# A nanobody against an ArpU family regulator, residue by residue

The surface this nanobody covered was mostly helical, with exposed aromatic side chains set among charged ones and an acidic loop at one edge. It belongs to an ArpU family phage transcriptional regulator from Lactobacillales. All structures and binding outcomes here came from computational prediction, not experiment.

Target sequence: MTTLLPDVDVEATKKNARRVLRQYSRLEREAGKNYSQRLTVEISDMPRGSASIKSTPIEDMVTKKVTAEKKVWEILEAIYLLPRLSKEILWYSYIDKDHWSVTKIARALDYSDKAIEKYKSRALIEFAEAYHAKQLTVYKMYD

Starting nanobody: EVQLVESGGGLVQAGGSLRLSCVASGIGSRLNMNAWYRQPPGNERDWVATIAGSSTRYADSVKGRFTVSRDNAKNTLYLQMNSLEPEDTATYYCWDMLREIWGQGTLVTVSS

The two are predicted to dock like this:
């Protein structure tokens, strides 16, 4: 049977999904940084009358924090759109600070390791389709 | 079988403050990705705030007045509500986004 629709390149798509999901811990740390204390100290050290002059290093840190916050929420929104089992598997695998093994997830959710590996592969494809910031799904080319 | 139980609601005068709590219980109940919603009388549930890890988001109507937080050791989600206004009157629900479970809600009434 020959399909008229492009097939998904499963391995390339999963690779793209993993690349995005692995950024989460770094982005979350950057999004969580508290710059208000540092901003207060830098403003306090400025001469009176220069409070309107912005420090470039502080502006870069605040911009980096806001950018990281946006990217964190793009990842979380894509996870939120997934079926419940897919959400849980990707959350424990990539978002939870402990980064659970397949075996730990399987025990927590009462599945076999093989079942969780299968469902995780599916969840990565589903994440790639739900992620709106850029296209992660890769299609095969047929001639 | 995860359960969410809200508490801390009550009657408060405009300008006042309340802190809501949501305790998660049951096997596998660890809080991860959670939100607060509210349902004003006769209206639909509206999103209020979301917390995931250290990242938070707020509805525009509550920014600067409400703070969502979490104590993972106590498995408890909090909503600190300051500068309350009569339009904040609603039943407040906590939501487990991963497990798709609602709590039963806690009523907040803000009088003029």
């Amino acid at each position: 049977m020959t399909t008229l629709l492009p097939d998904v390149d499963v391995e390339a798509t999963k690779k793209n999904a993993r690349r995005v999901l692995r950024q989460y811990s770094r982005l979350e740390r950057e999004a969580g940084k508290n710059y208000s204390q540092r901003l207060t100290v830098e403003i306090s050290d400025m001469p009176r009358g220069s409070a309107s002059i912005k420090s470039t290093p502080i502006e870069d840190m605040v911009t980096k924090k806001v950018t990281a916050e946006k990217k964190v929420w793009e990842i979380l929104e894509a996870i939120y759109l997934l079926p419940r089992l897919s959400k849980e598997i990707l959350w424990y695998s990539y978002i939870d600070k402990d980064h659970w093994s397949v075996t730990k997830i399987a025990r927590a959710l009462d599945y076999s390791d093989k079942a969780i590996e299968k469902y995780k592969s599916r969840a990565l494809i589903e994440f790639a389709e739900a992620y709106h910031a850029k296209q992660l799904t890769v299609y095969k080319m047929y001639d | 079988e995860v359960q969410l139980v809200e508490s801390g609601g009550g009657l408060v005068q405009a300008g006042g403050s309340l802190r809501l709590s949501c305790v998660a219980s049951g096997i596998g109940s660890r809080l991860n990705m959670n939100a607060w919603y509210r349902q004003p009388p006769g209206n639909e549930r509206d999103w209020v705030a979301t917390i995931a890890g250290s990242s938070t988001r707020y509805a525009d109507s509550v920014k600067g007045r409400f703070t969502v937080s979490r104590d993972n050791a106590k498995n408890t989600l909090y909503l600190q509500m300051n500068s309350l206004e009569p339009e904040d009157t609603a039943t407040y629900y906590c939501w487990d986004m991963l497990r798709e479970i609602w709590g039963q809600g806690t009523l907040v009434t803000v009088s003029s």

Numbering runs sequentially along each chain, with no antibody scheme applied. A script chose the changes and made each design from the best one so far, which I call the template.

In the starting model, the binder's CDR1 reached the target's W91, D96 and D98. CDR2 lay across the target's E28, W73, L76, E77 and W91, while CDR3 met its Y80, K87, W91 and Y92.

## CDR1 and CDR2 around the target's W91

Owing to R30Y+N32D in CDR1, the complex was predicted to strengthen. The binder's R30 gave up salt bridges to the target's D96 and D98, and the tyrosine leaned on the target's W100 instead. N32 had touched and hydrogen-bonded to the target's W91, whereas D32 did both with W91 and Y92, despite sitting near the similarly charged D96. The binder's R99 also gained a salt bridge to the target's E88. Aspartate is a good acceptor for tryptophan and tyrosine donors, which may have helped, but neither change could take sole credit. This design became the template.

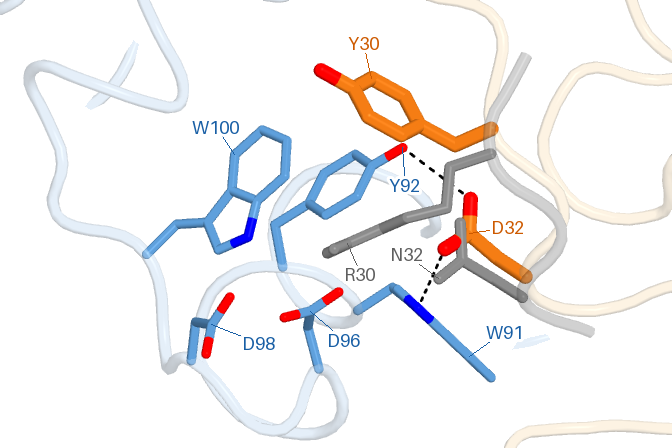
R30Y+N32D beside the target's W91, Y92, D96, D98 and W100, with old side chains in gray, new ones in orange and target residues in blue. Only one of the repeated predictions is pictured each time, with dashes for its possible hydrogen bonds; the text counts only contacts that most of the models share.

What happened to predicted binding with A52T in CDR2 was that it went down sharply. The alanine had nestled against the target's L76 and W91. With threonine, the complex could not be placed reliably, so there were no new contacts to interpret. My inference is that a branched, polar side chain did not fit where a methyl group had. The template kept A52.

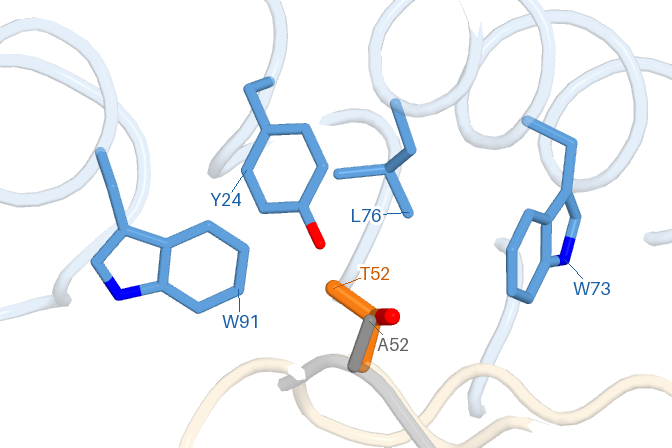
A52T with the target's Y24, W73, L76 and W91.

The binder with Y30M+D32S underperformed the template in the prediction. Methionine still reached the target's W100, as tyrosine had. Serine stayed against the target's W91 but lost both of the aspartate's hydrogen bonds and its contact with Y92. Those losses are a plausible cause, although the pair could not be separated. Neither change was kept.

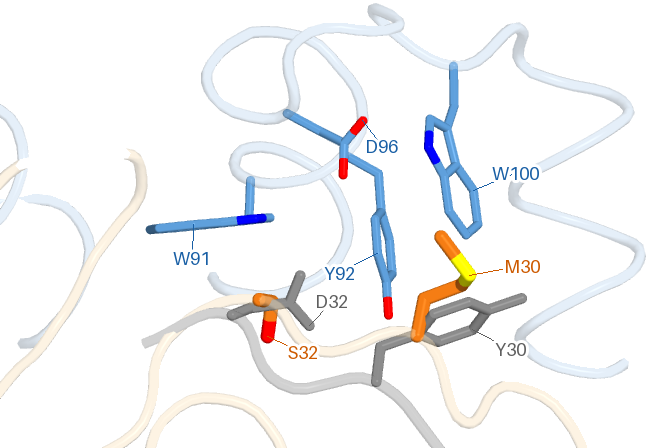
Y30M+D32S near the target's W91, Y92, D96 and W100.

## CDR2 beside the target's W73

With S55H, the modelled complex stayed about as strong as before. Serine had touched only the target's W73, while histidine also reached E28, A31 and V72. Elsewhere, the binder's A52 slipped away from the target's L76 and W91, and D32 no longer rested against Y92. The gains and losses may have cancelled, and the template stayed as it was.

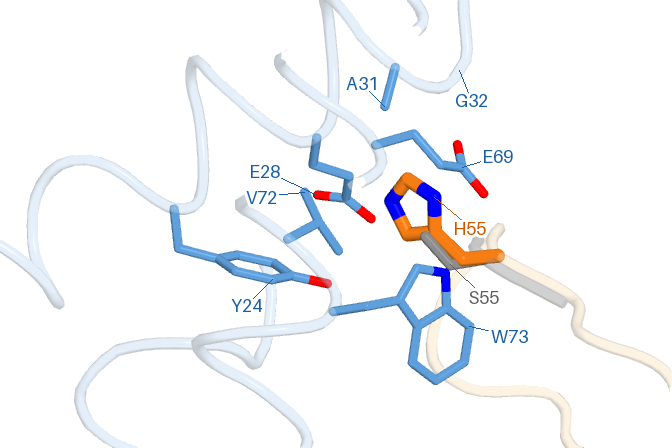
S55H among the target's E28, A31, V72, W73 and neighbouring residues.

What happened to predicted binding with S55F was that it went up. Phenylalanine extended the serine's contact with the target's W73 to E28, A31, E69 and V72. The binder's A52 lost the target's L76, and S54 loosened its hold on E28, including a backbone hydrogen bond. Since histidine had covered much the same ground without benefit, the greater hydrophobicity of phenylalanine probably mattered: A31, V72 and W73 offer a nonpolar surface to bury. F55 joined the template.

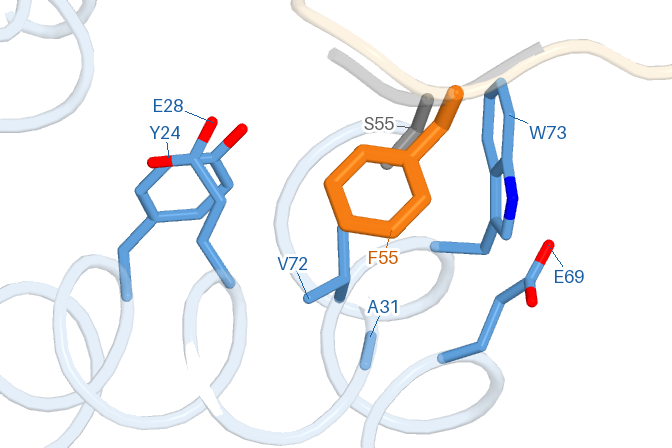
S55F with the target's Y24, E28, A31, E69, V72 and W73.

## CDR3 along the target's K87 and E88

The binder with L98S fell far short of the template in predicted binding. Leucine had lain against the target's K87 and W91, whereas serine only grazed R84, K87 and E88. The binder's D32 also lost both hydrogen bonds, and a new contact between M33 and the target's Y80 did not compensate. Leucine likely covered the tryptophan in a way that a small polar residue could not, and it was retained.

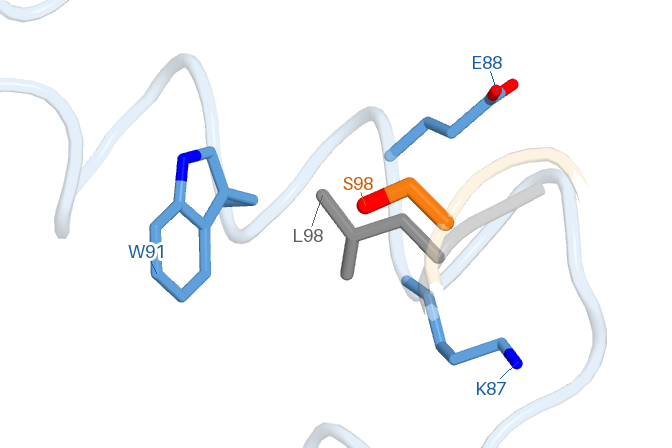
L98S beside the target's K87, E88 and W91.

Owing to R99S, the modelled complex weakened greatly. Arginine had formed a salt bridge with the target's E88 and a hydrogen bond with Y92. Serine merely brushed the target's R84, and the binder's Y30 came off W100. The position appeared to need arginine's reach and positive charge, so R99 stayed.

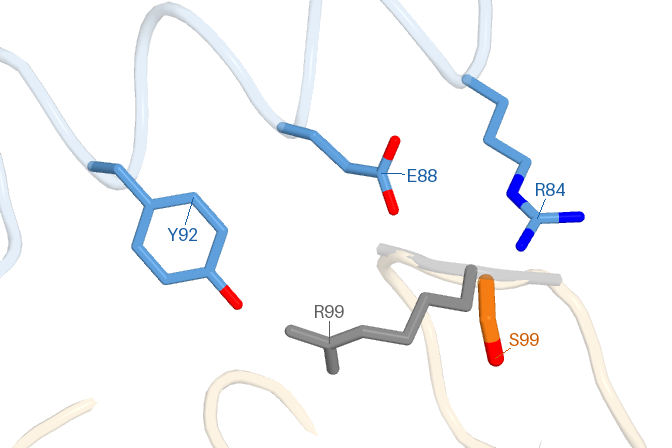
R99S with the target's R84, E88 and Y92.

## The target's W73 face and D96 loop

What happened to predicted binding with T50I in CDR2 was that it essentially stayed put. Both side chains rested against the target's W73. Both are also beta-branched, so shape may have mattered more here than the hydroxyl. The template kept threonine.

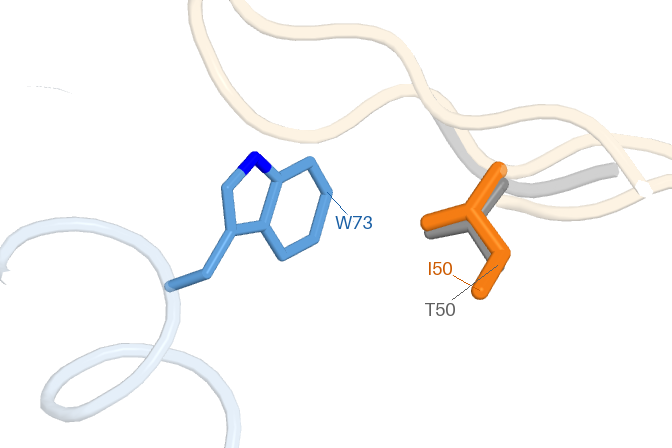
T50I against the target's W73.

The binder with Y30R was predicted to outbind the template. Restoring the original arginine traded contact with the target's W100 for a salt bridge to D96 and contact with Y92, although the binder's D32 lost its hydrogen bond to Y92. A positive charge suits this acidic loop, and may also have eased the repulsion between the binder's D32 and the target's D96. In hindsight, N32D was probably the helpful half of the opening pair. R30 went into the template.

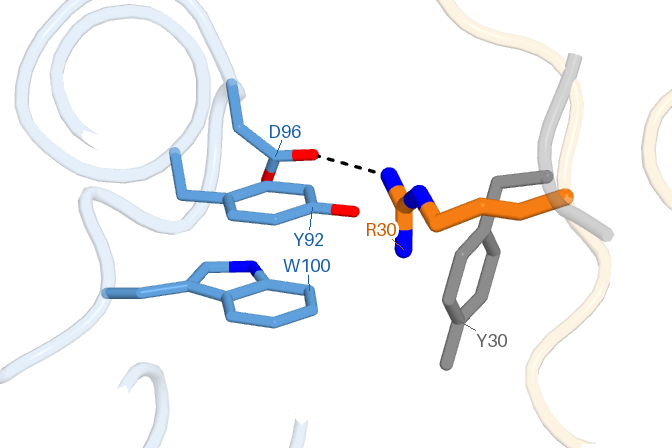
Y30R near the target's Y92, D96 and W100.

Owing to R30S+S54P, the complex was predicted to weaken. Serine at 30 lost the salt bridge to the target's D96 and kept only a faint contact with Y92. In CDR2, proline sat more closely against the target's E28 than S54 had. The binder's W95 lost a hydrogen bond to the target's Y80, and R99 lost its bridge to E88. Removing the arginine is a reasonable suspect, but proline may also have strained its loop. Both changes were dropped.

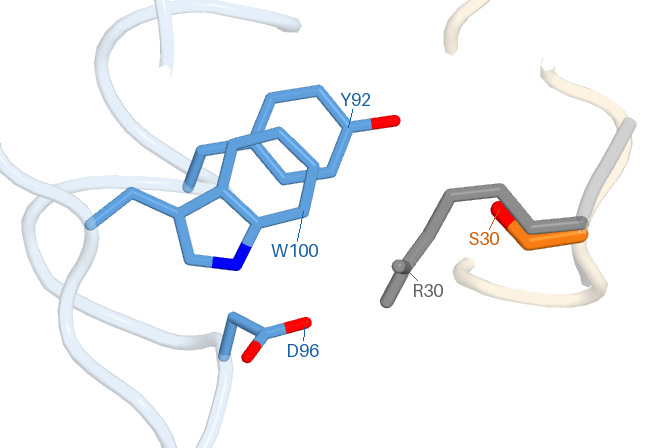
R30S with the target's Y92, D96 and W100.

## The target's W91 and Y80

What happened to predicted binding with D32P was that it went down steeply. Proline still touched the target's W91, but its side chain could not accept a hydrogen bond. The binder's R30 lost contact with the target's Y92, A52 with W91, and R99 its bridge to E88. Removing the negative charge near the target's D96 did not make up for this, and proline's rigid backbone may have distorted CDR1. D32 remained.

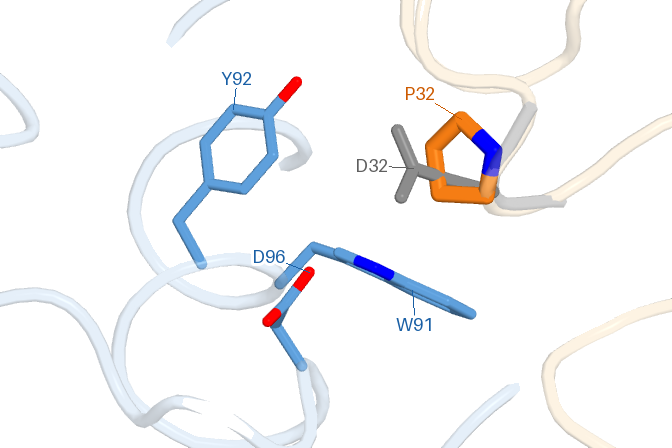
D32P beside the target's W91, Y92 and D96.

The binder with A52W underperformed the template by a wide predicted margin. Alanine had touched the target's W91, while tryptophan lay against W73 and L76 instead. The binder's M33 gained the target's Y80, but T50 lost W73, and the hydrogen bonds from D32 to W91 and from W95 to Y80 disappeared. Together with A52T, this suggested that extra bulk here disturbed the seating of the whole binder. Alanine stayed.

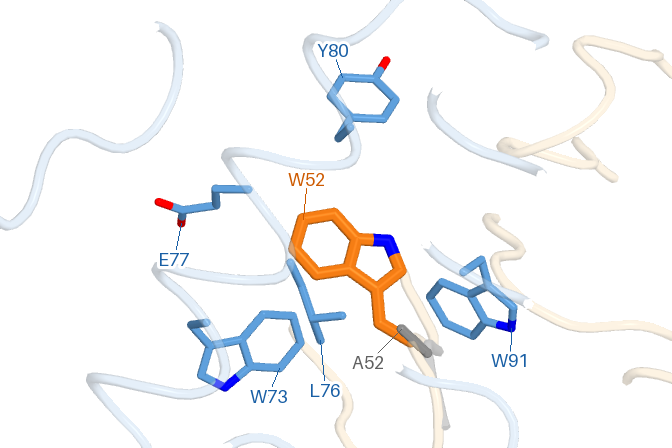
A52W among the target's W73, L76, E77, Y80 and W91.

Owing to R30F+M97R, the modelled complex weakened substantially. Phenylalanine found no lasting partner in place of the target's Y92 and D96. In CDR3, R97 preserved methionine's contact with the target's Y80 and its backbone hydrogen bond to K87, but put a positive charge near that lysine. Several contacts rearranged, and the binder's D32 and W95 again lost their hydrogen bonds. Either change could have been responsible, and neither was kept.

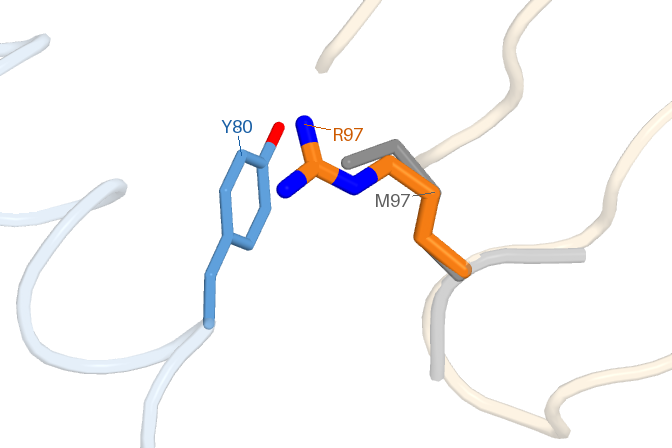
M97R next to the target's Y80.

What happened to predicted binding with R30Y+L98F was that it dropped a long way. Tyrosine returned to the target's W100, giving up Y92 and the D96 bridge. Phenylalanine touched the target's K87 as well as W91, where leucine in this template touched only W91. CDR2 gained contacts, but in CDR3 the binder's W95 and R99 lost their hydrogen bonds to the target's Y80 and Y92. Tyrosine at 30 had already trailed arginine, so the ring at 98 may have added crowding but could not be blamed alone. The template was unchanged.

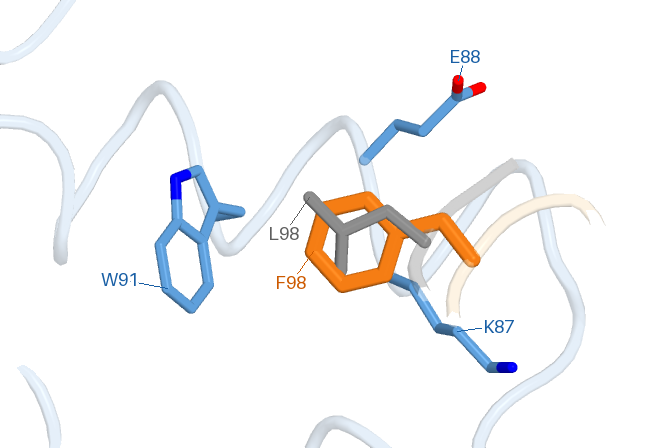
L98F with the target's K87, E88 and W91.

The binder with D32L was predicted to underperform the template. Leucine lay against the target's W91 and Y92 but could not supply the hydrogen bond to W91. The binder's R30 and R99 lost their contacts with the target's Y92, and A52 lost W91. As with proline, nonpolar contact seemed a poor substitute for an acceptor, and D32 was kept.

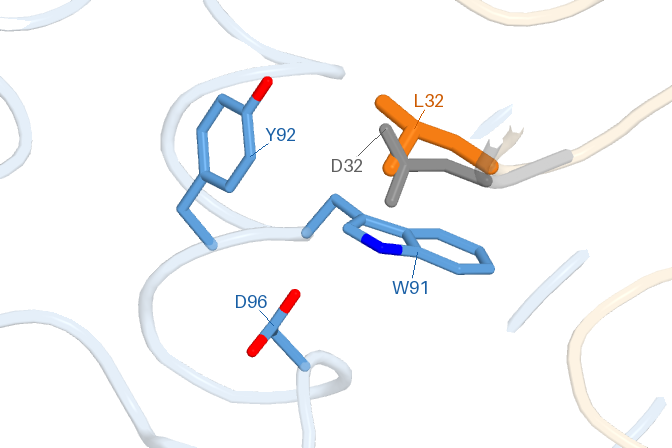
D32L near the target's W91, Y92 and D96.

## The target's E28 and E88

With S54R+L98I, the modelled complex held about as well as before. S54 had only skimmed the target's E28, whereas arginine formed a salt bridge with it and touched the target's G32. Isoleucine kept leucine's contact with the target's W91 and added K87 and E88. Meanwhile, the binder's A52 lost W91 and R99 lost its bridge to E88. One salt bridge may simply have replaced another, and the pair was not adopted.

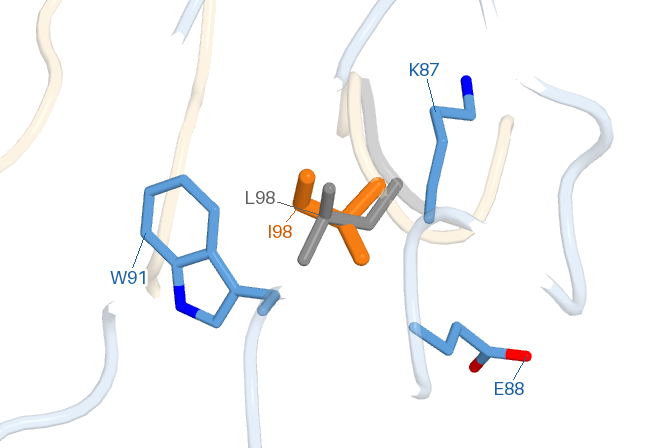
L98I beside the target's K87, E88 and W91.

## What this surface asks of a binder

The best design overall carried N32D+S55F, with R30 back as it began. It was predicted to bind far better than the starting nanobody, with a confidently modelled interface.

Best sequence: EVQLVESGGGLVQAGGSLRLSCVASGIGSRLDMNAWYRQPPGNERDWVATIAGSFTRYADSVKGRFTVSRDNAKNTLYLQMNSLEPEDTATYYCWDMLREIWGQGTLVTVSS

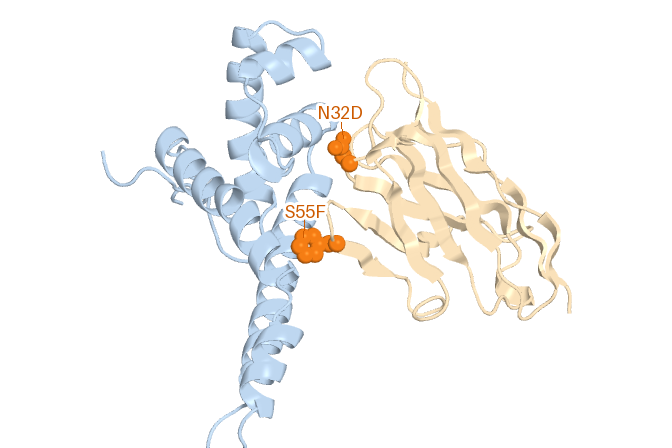
The whole final complex, with the target in pale blue, the binder in pale orange and side chains that differ from the start as orange spheres.

The predictions favored a binder built around the target's two helical tryptophans. At W91, they preferred an aspartate acceptor at binder position 32, a small alanine at 52 and an aliphatic side chain at 98, either leucine or possibly isoleucine. At W73, they favored phenylalanine at 55, spreading onto the target's A31 and V72, and accepted threonine or isoleucine at 50.

Around that core, they favored arginine at 30 for the target's D96 and arginine at 99 for its E88 and Y92. The binder's M33, R57, W95, M97 and E100 also contributed contacts, including salt bridges to the target's E77 and K87, but none was changed alone.

The predictions argued against enlarging 52, replacing the acceptor at 32 with proline or leucine, shrinking 98 or 99 to serine, and giving up the charge at 30. New contacts were often offset by losses elsewhere, so the safer changes are likely to be those that preserve the hydrogen bonds to the target's W91 and Y80.